# Fitting an antibody to a basic and aromatic site on RlpA

How can an antibody grip a surface that mixes positive charge with aromatic rings? Lysine and arginine end in charged groups that need water or a polar partner, while their hydrocarbon stems and the neighbouring rings can be buried against nonpolar side chains. This site on RlpA, a probable endolytic peptidoglycan transglycosylase from Sphingobacteriaceae, presents both kinds of chemistry side by side.

Target sequence: MKYFLLLSFCLVFTQVKAQRSGPSNDPDNIEKTVLATYYHRKFEGRRTSSGVKYRAKQLTAAHRTLPMGTLITVTNPDNGKSVIVKVNDRGPFSKKLAIDLSESAAKQIGIYHKGIASVNLNYTLE

Starting antibody variable domains: VH: EVQLVESGGGLVQPGGSLRLSCAASGFTFSYGLMHWVRQAPGKGLEWVAGILTDKGNTYYADSVKGRFTISADTSKNTAYLQMNSLRAEDTAVYYCARELVFGRYFKFYWGQGTLVTVSS VL: DIQMTQSPSSLSASVGDRVTITCRASQDIYDDLAWYQQKPGKAPKLLISWANRLESGVPSRFSGSGSGTDFTLTISSLQPEDFATYYCQQYYSLTVTFGQGTKVEIK

The predicted pose of the binder on its target:
């Protein structure tokens, strides 16, 4: 029942509700709650969309639309831990996921063993 | 749903060539890994080749390196295995496979296989 | 390439027996290991991922353990429908590889 398994997994993803960014004193400051995952270790050295190589030990992320070089503060609301990542890649291409973190970023905020987790993104558009 | 449909198998003489196709649906083809895995009659599973569909990087088992070429056409959601200089030991069912791995999520989807027989 | 060595290559057991199959990797693969069941004429079926995570719909008599280089698949009480060949697979590398297989025969 491959359809059933895929639908069950998709239903888990679809339970992440879109959240409005709250009011901000800085109109360029964006805050969102999204689903995050991270790169598998096999992708070490793979060329990213920005042209640099993915390095699991660097604090980087993939995002579908944010400009390359954007700094995002990623916070795990379950433990309060945060990490700042630099966008250097495109993806994830599942619309239910908003950001792929480097392995080290996922470890720093304590989502490594969960694999997929709800996180808060905070960034400023320039 | 993920679906993989192999085609292009058949009977071919030693030294001949054959091109296998794997039509894919139900996922974003331009992301992740596609593989070919073969199984000779009565034998185990042997990984043959893989491709990173977004960058085109290819990888081969030593047993087929220089003779087989994996490729992908993302506009057609199709992966290919070009098999040249075929030998009797290449006789097998050839499975197309889709690997999806990120975070702590792992899936490996199989087609139904296509039989390649190399015999005179 | 990472070699995956399964043991035993075959075994015979009775319904109700506990069956243990081992898989050894030629290098540390952490827990990037899957177990598959294959019945004749069919594609392999994923049973376990991440060494010990049971796939949805797989009976709870199947379990996996291990990390690093040594891994075990256990069937706690063998059933007639468990007659099949079992494979381990590493996905630590871009060049995924499989063990040679373990054929489980029911006496």
């Amino acid at each position: 029942m491959k359809y059933f398994l895929l639908l069950s997994f998709c239903l888990v993803f679809t339970q992440v509700k879109a959240q409005r960014s709250g009011p901000s004193n800085d109109p360029d400051n964006i805050e969102k709650t999204v689903l995050a995952t991270y790169y598998h270790r096999k992708f070490e050295g793979r060329r990213t969309s920005s042209g640099v190589k993915y390095r699991a030990k660097q604090l980087t992320a993939a995002h579908r639309t944010l400009p390359m070089g954007t700094l995002i503060t990623v916070t795990n609301p379950d433990n309060g831990k945060s990490v700042i990542v630099k966008v250097n890649d495109r993806g994830p291409f599942s619309k239910k996921l908003a950001i792929d973190l480097s392995e080290s970023a996922a470890k720093q905020i304590g989502i490594y063993h969960k694999g997929i987790a709800s996180v808060n993104l905070n960034y400023t558009l320039e | 749903e993920v679906q993989l449909v192999e085609s292009g198998g058949g009977l071919v003489q030693p030294g001949g060539s054959l091109r296998l196709s794997c039509a894919a649906s139900g996922f974003t083809f331009s992301y992740g890994l596609m593989h070919w895995v073969r199984q000779a009659p009565g034998k185990g599973l042997e990984w043959v080749a893989g491709i990173l569909t977004d960058k085109g990087n290819t990888y081969y088992a030593d047993s087929v390196k220089g003779r087989f070429t994996i490729s992908a056409d993302t506009s057609k959601n199709t992966a290919y295995l070009q098999m040249n200089s075929l030998r009797a030991e290449d006789t097998a069912v050839y499975y197309c496979a889709r690997e999806l791995v990120f975070g702590r999520y792992f899936k490996f989807y199989w087609g139904q296989g296509t039989l390649v027989t190399v015999s005179s | 390439d990472i070699q995956m060595t399964q043991s035993p290559s075959s075994l015979s057991a009775s319904v109700g027996d506990r069956v243990t199959i081992t898989c050894r990797a030629s290098q540390d693969i952490y827990d990037d290991l899957a177990w598959y069941q294959q019945k004749p004429g069919k594609a392999p079926k994923l049973l376990i991922s991440w060494a010990n995570r049971l796939e949805s719909g797989v009976p709870s008599r199947f379990s996996g353990s291990g990390s690093g280089t040594d891994f075990t698949l256990t069937i706690s009480s063998l059933q007639p429908e468990d007659f099949a060949t079992y494979y381990c697979q590493q996905y630590y590398s871009l060049t995924v590889t499989f063990g040679q297989g373990t054929k489980v025969e029911i006496k």

None of these antibodies has been made or assayed, so every structure and binding effect is a prediction. Residues are numbered sequentially along each chain.

In the starting model, the light chain gathers around target His40, Arg41 and Lys42, in and beside a short helix. The third heavy-chain binding loop, CDR-H3, lies against the strand carrying target Thr37 and Tyr38, and CDR-H1 reaches target Phe93. Each step mutates the current lead, the best design so far, and is compared with it.

## Step 1: CDR-H2 and CDR-L3

Heavy-chain Asn57→Tyr, light-chain Ser93→Asp and light-chain Leu94→Phe are together predicted to strengthen binding. Tyr57 reaches target Arg46, where the asparagine had no stable contact. Phe94 keeps the leucine's contacts with target Lys42 and Phe43 and also meets Arg46, while Asp93 preserves a backbone hydrogen bond to Lys42. Aromatic rings sit well against arginine, which may explain the gain, though no mutation is tested alone. This variant becomes the current lead.

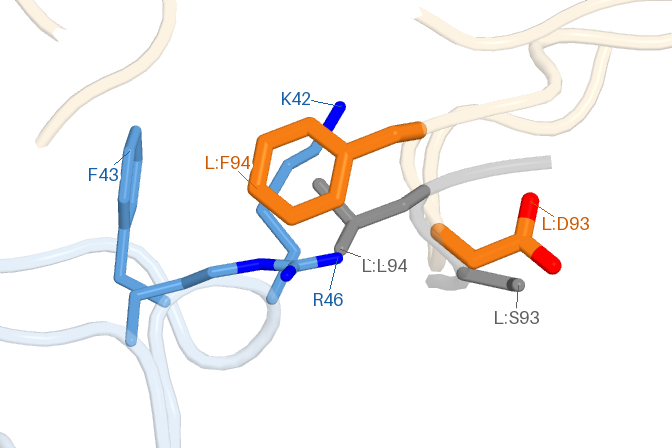
Light-chain Leu94→Phe and Ser93→Asp beside target Lys42, Phe43 and Arg46, with old side chains gray, new ones orange and target residues blue. Throughout, dashed lines are the polar contacts of just the one model drawn; the discussion ignores those that don't recur across predictions.

## Step 2: CDR-H3 and CDR-L3

With heavy-chain Phe102→Met, heavy-chain Arg104→Asn and light-chain Tyr91→Gln, predicted affinity decreases sharply. In the lead, Phe102 rests against target Thr37, Leu97 and Ile116, Arg104 lies along His113 and Gly115, and Tyr91 makes a backbone hydrogen bond to Lys42. The variant cannot be placed reliably, so its contacts are unknown. Losing two rings and a long side chain may remove too much shape at once.

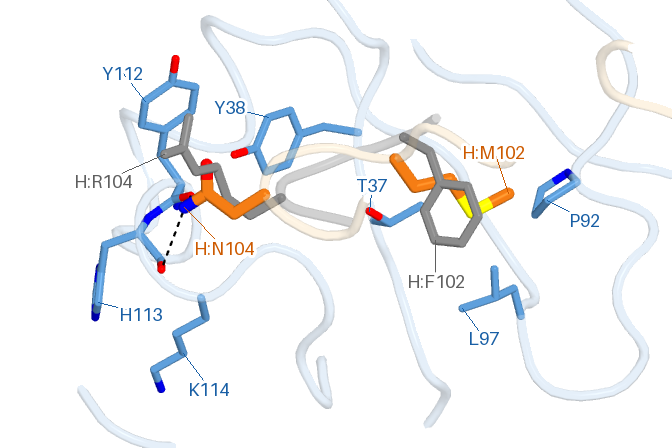
Heavy-chain Arg104→Asn and Phe102→Met near target Thr37, Tyr38, Leu97 and His113.

## Step 3: CDR-H1 and CDR-H3

Heavy-chain Tyr31→Phe and Leu100→Ile are predicted to be harmless, but bring no clear gain. Either ring at position 31 touches target Phe93, suggesting that the hydroxyl adds little, and neither residue at 100 holds a contact with the target. Light-chain Asp31 loses a salt bridge to target Arg41. The lead is unchanged.

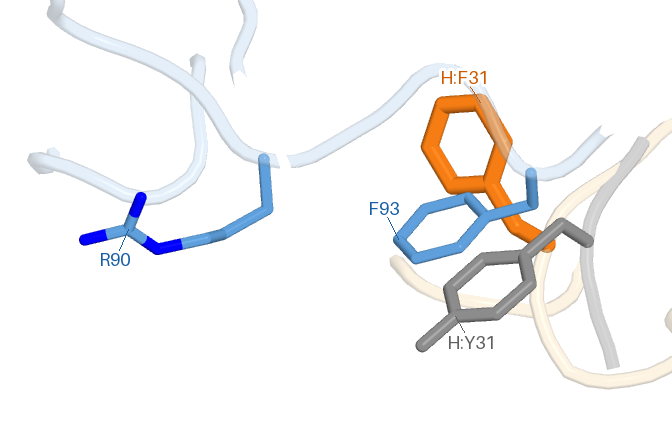
Heavy-chain Tyr31→Phe beside target Arg90 and Phe93.

## Step 4: CDR-H3, CDR-L1 and CDR-L3

The modelled interface deteriorates badly with heavy-chain Phe106→Tyr, light-chain Tyr30→Lys and light-chain Tyr92→Asp. Both light-chain tyrosines had lain against target Arg41. Asp92 now forms a salt bridge with it, but Lys30 brings a like charge close; position 106 stays clear of the target. The antibody shifts, parting heavy-chain Tyr59 from target Arg46 and heavy-chain Phe102 from target Ile116. The salt bridge apparently cannot offset the lost rings and added repulsion.

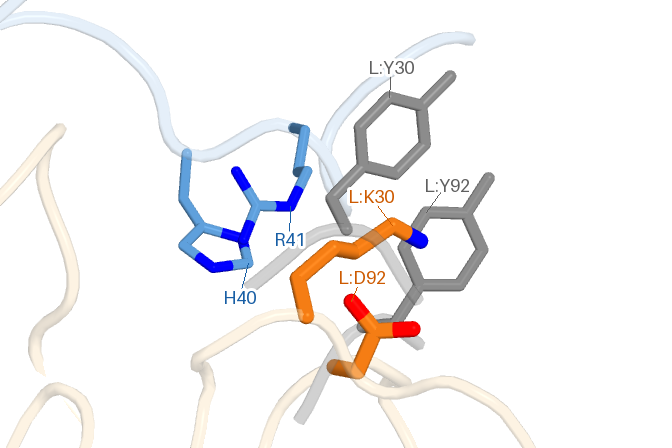
Light-chain Tyr92→Asp and Tyr30→Lys around target His40 and Arg41.

## Step 5: CDR-H3, CDR-L1 and CDR-L3

Heavy-chain Phe102→Lys, light-chain Asp32→Leu and light-chain Phe94→Asn are predicted to be very harmful, leaving no dependable model of the complex. Each plausibly mismatches its surroundings. Lysine brings charge to the largely nonpolar patch around target Leu97. Leucine cannot reproduce Asp32's hydrogen bond to target His40 or salt bridge to Arg41, and asparagine offers target Phe43 little nonpolar surface.

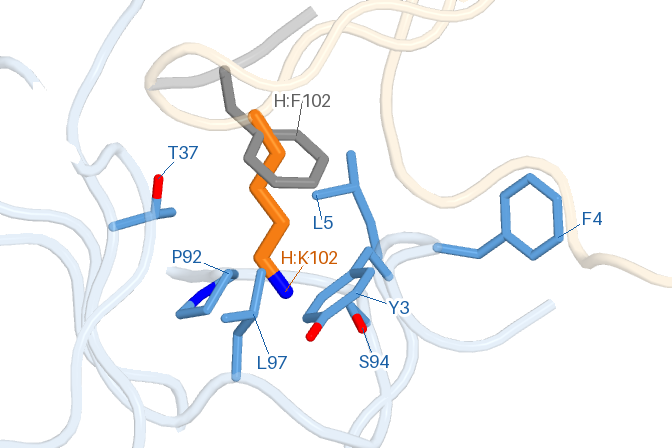
Heavy-chain Phe102→Lys, laid onto the lead's pose, near target Thr37, Pro92 and Leu97.

## Step 6: Heavy-chain position 103

On its own, heavy-chain Gly103→Asp is predicted to weaken binding greatly. The glycine's backbone hydrogen-bonds to that of target Tyr38, whereas the variant finds no convincing binding position. Such a close approach probably leaves little room for a side chain, or requires a backbone shape that glycine adopts most easily.

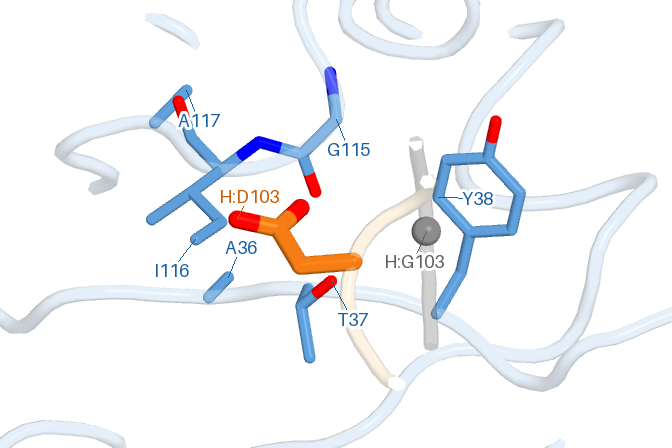
Heavy-chain Gly103→Asp, laid onto the lead's pose, near target Thr37, Tyr38 and Ile116.

## Step 7: CDR-H1 and CDR-H3

Predicted affinity decreases steeply with heavy-chain Phe27→Val and Val101→Ser. Val101 sat against target His40, but the smaller, polar serine only grazes His40, Lys42 and Phe43. Heavy-chain Tyr59 loses target Arg46, although heavy-chain Tyr105 gains Ile116. Position 101 may need nonpolar bulk. Position 27 makes no lasting target contact either way, but shrinking it could unsettle CDR-H1.

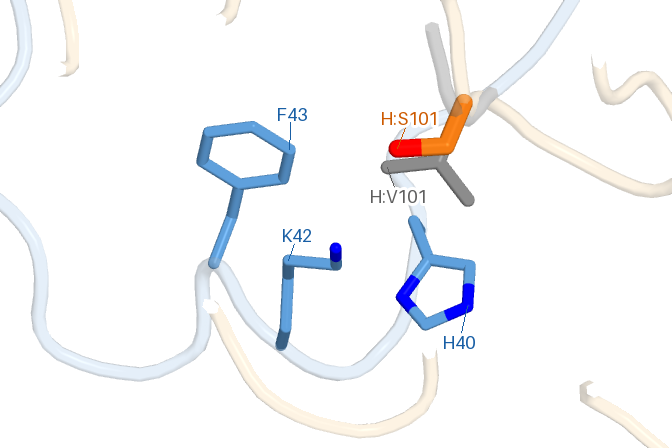
Heavy-chain Val101→Ser facing target His40, Lys42 and Phe43.

## Step 8: Light-chain position 91

The single mutation light-chain Tyr91→Leu is predicted to be strongly harmful. The backbone hydrogen bond to target Lys42 survives, so the contacts do not explain the loss. Perhaps the ring supports the neighbouring loops, which would also fit step 2.

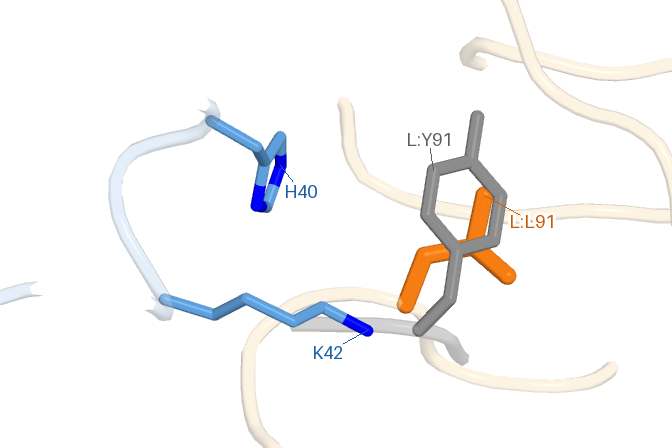
Light-chain Tyr91→Leu near target His40 and Lys42.

## Step 9: CDR-H1 and CDR-H3

With heavy-chain Tyr31→Asp and Val101→Ile, the modelled interface improves. Where the tyrosine simply touched target Phe93, Asp31 contacts Pro92 and Phe93 and hydrogen-bonds to the backbone of Phe93 and Ser94. Ile101 keeps target His40 and adds Lys42.

Heavy-chain Thr28, Ser30 and Asp54 also gain contacts with the target's Phe93 loop, while heavy-chain Phe102 and Arg104 let go of target Ile116 and Gly115, respectively. A short hydrogen-bond acceptor may let the loop settle closer, and isoleucine may fill space better, but their effects cannot be separated. Both mutations are carried forward.

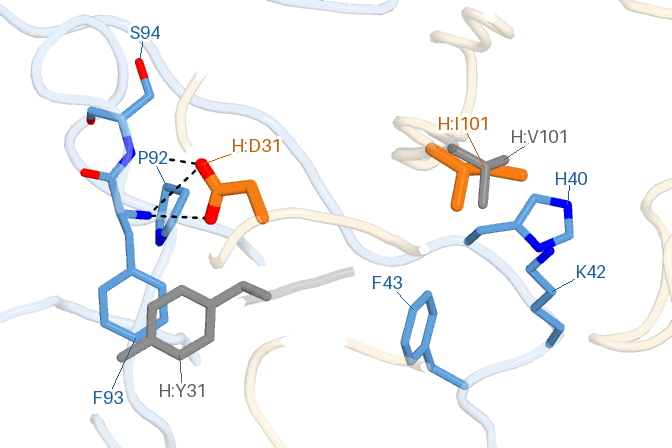
Heavy-chain Tyr31→Asp and Val101→Ile with target His40, Lys42, Pro92, Phe93 and Ser94.

## Step 10: CDR-H1 and CDR-L3

Heavy-chain Thr28→Arg with light-chain Asp93→Ala is predicted to weaken binding. Arg28 stays against target Phe93 and hydrogen-bonds to its backbone, but gives up the threonine's contact with Ser94. Heavy-chain Asp54 also loses Phe93. Ala93 retains the backbone hydrogen bond to target Lys42. Both mutations make the antibody more positive, which probably suits this basic site poorly.

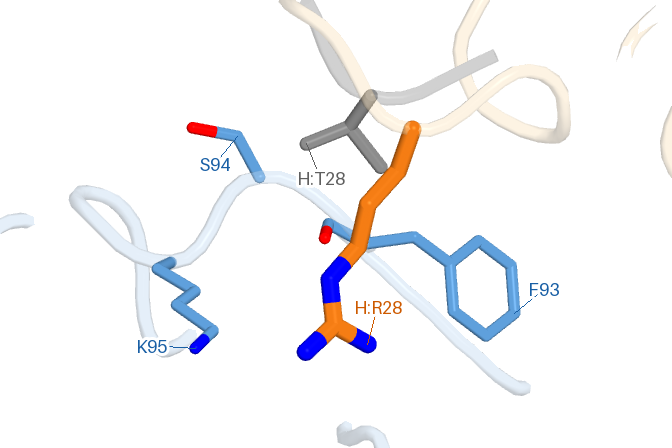
Heavy-chain Thr28→Arg near target Phe93, Ser94 and Lys95.

## Step 11: Heavy-chain position 59

Predicted affinity decreases with heavy-chain Tyr59→Trp. Tyrosine hydrogen-bonds to target Arg46, while tryptophan, bulkier and lacking the hydroxyl, only brushes it. The effect seems to spread: CDR-H3 regains target Gly115 and Ile116, but heavy-chain Thr28 loses target Ser94, and heavy-chain Asp31 loses target Pro92 and its hydrogen bond to Phe93.

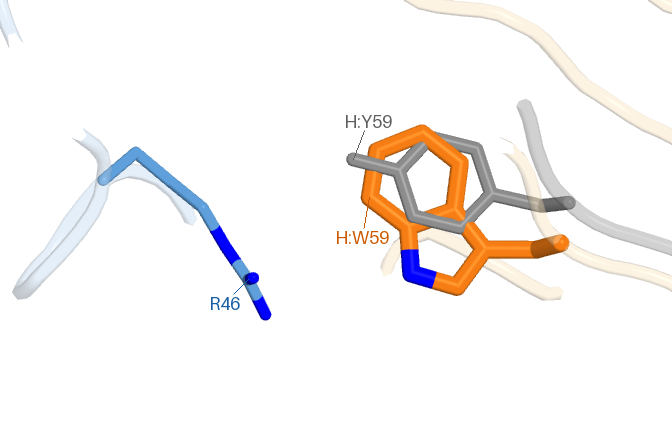
Heavy-chain Tyr59→Trp beside target Arg46.

## Step 12: CDR-H3 and CDR-L1

Heavy-chain Ile101→Asn, heavy-chain Gly103→Lys and light-chain Tyr30→Phe are predicted to weaken binding severely, and no trustworthy pose emerges. The original residues met target His40 and Lys42, Tyr38, and Arg41, respectively. A polar residue at 101 and a side chain at 103 echo steps 7 and 6, so the conservative light-chain mutation cannot be judged here.

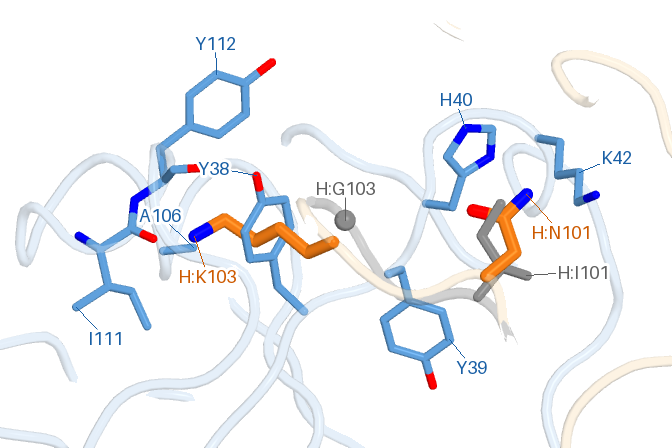
Heavy-chain Gly103→Lys and Ile101→Asn, laid onto the lead's pose, near target Tyr38, His40 and Lys42.

## Step 13: CDR-H3 and CDR-L3

The modelled interface deteriorates markedly under heavy-chain Arg104→Val and light-chain Phe94→Asn. Valine removes a like charge near target Arg41, but trades contacts with His113 and Lys114 for Gly115. Asn94 skims target Lys42 and leaves Phe43 and Arg46. Heavy-chain Ser30, Asp31 and Lys55 also lose target Phe93, Pro92 and Thr48, respectively. The lost packing seems to outweigh any relief from repulsion.

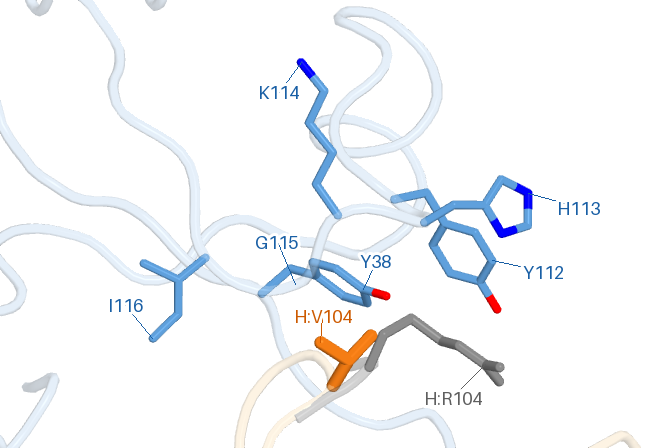
Heavy-chain Arg104→Val near target Tyr38, His113, Lys114 and Gly115.

## Step 14: Heavy-chain positions 99 and 104

Heavy-chain Glu99→Asp and Arg104→Leu are predicted to be very harmful, and the binding geometry becomes uncertain. Glu99 forms a salt bridge with target Lys42, which the shorter aspartate may struggle to reach. Leucine likewise lacks the length that carries Arg104 along target His113 and Lys114. Either shortening could be responsible.

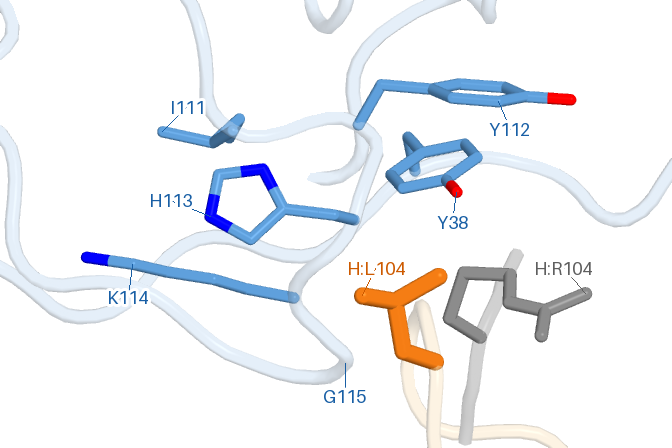
Heavy-chain Arg104→Leu, laid onto the lead's pose, near target Tyr38, His113 and Lys114.

## Step 15: Heavy-chain position 105

Heavy-chain Tyr105→Ile is predicted to be helpful. The tyrosine touched target Gly115 and Ile116; isoleucine keeps only Ile116, and heavy-chain Phe102 gains target Pro92. A compact aliphatic side chain may match Ile116 better and let CDR-H3 reseat. The mutation is kept.

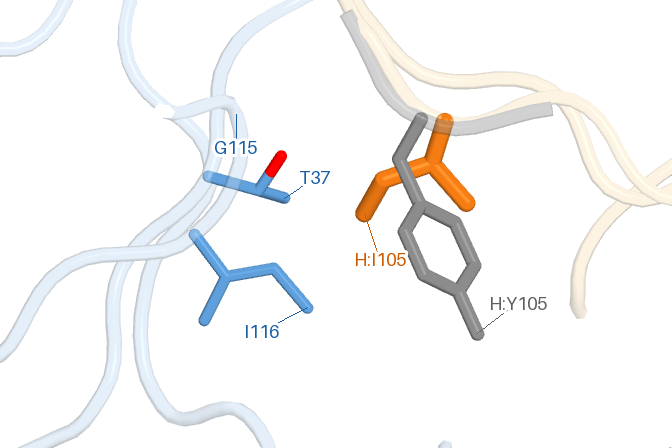
Heavy-chain Tyr105→Ile beside target Thr37, Gly115 and Ile116.

## The resulting design

The step 15 variant is the best overall, with a confidently modelled interface and predicted binding far stronger than at the start. It carries heavy-chain Tyr31→Asp, Asn57→Tyr, Val101→Ile and Tyr105→Ile, plus light-chain Ser93→Asp and Leu94→Phe.

Final sequence: VH: EVQLVESGGGLVQPGGSLRLSCAASGFTFSDGLMHWVRQAPGKGLEWVAGILTDKGYTYYADSVKGRFTISADTSKNTAYLQMNSLRAEDTAVYYCARELIFGRIFKFYWGQGTLVTVSS VL: DIQMTQSPSSLSASVGDRVTITCRASQDIYDDLAWYQQKPGKAPKLLISWANRLESGVPSRFSGSGSGTDFTLTISSLQPEDFATYYCQQYYDFTVTFGQGTKVEIK

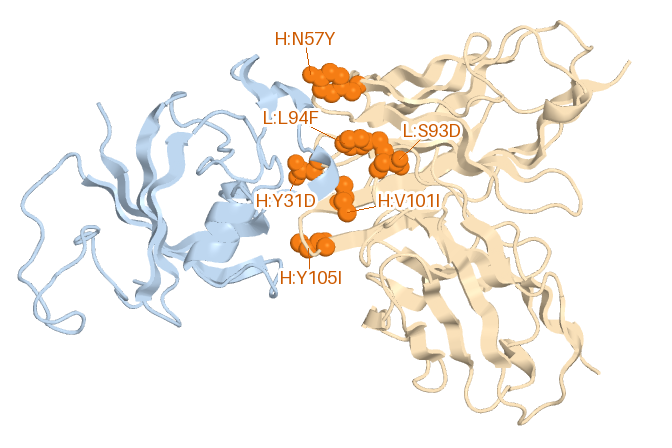
The whole final complex, with the target pale blue, the antibody pale orange and side chains that differ from the start as orange spheres.

## What this target wants from a binder

Around target His40 to Arg46, the predictions favor rings combined with acids. Light-chain Tyr30, Trp50, Tyr92 and Phe94 supply aromatic surface, while light-chain Asp31 and Asp32 pair with target Arg41 and heavy-chain Glu99 with target Lys42.

In heavy-chain CDR-H3, they favor branched nonpolar residues at 101 and 105, phenylalanine at 102 against target Thr37 and Leu97, and glycine at 103 against the Tyr38 backbone. The target's Phe93 loop appears to suit a short hydrogen-bond acceptor at heavy-chain 31.

The clearest predicted warnings come from single mutations: avoid replacing heavy-chain Gly103 with aspartate, heavy-chain Tyr59 with tryptophan, or light-chain Tyr91 with leucine. Combined mutations argue more tentatively against polar residues at heavy-chain 101 or light-chain 94, added positive charge, and shortening heavy-chain Glu99 or Arg104, even though that arginine sits near a like charge.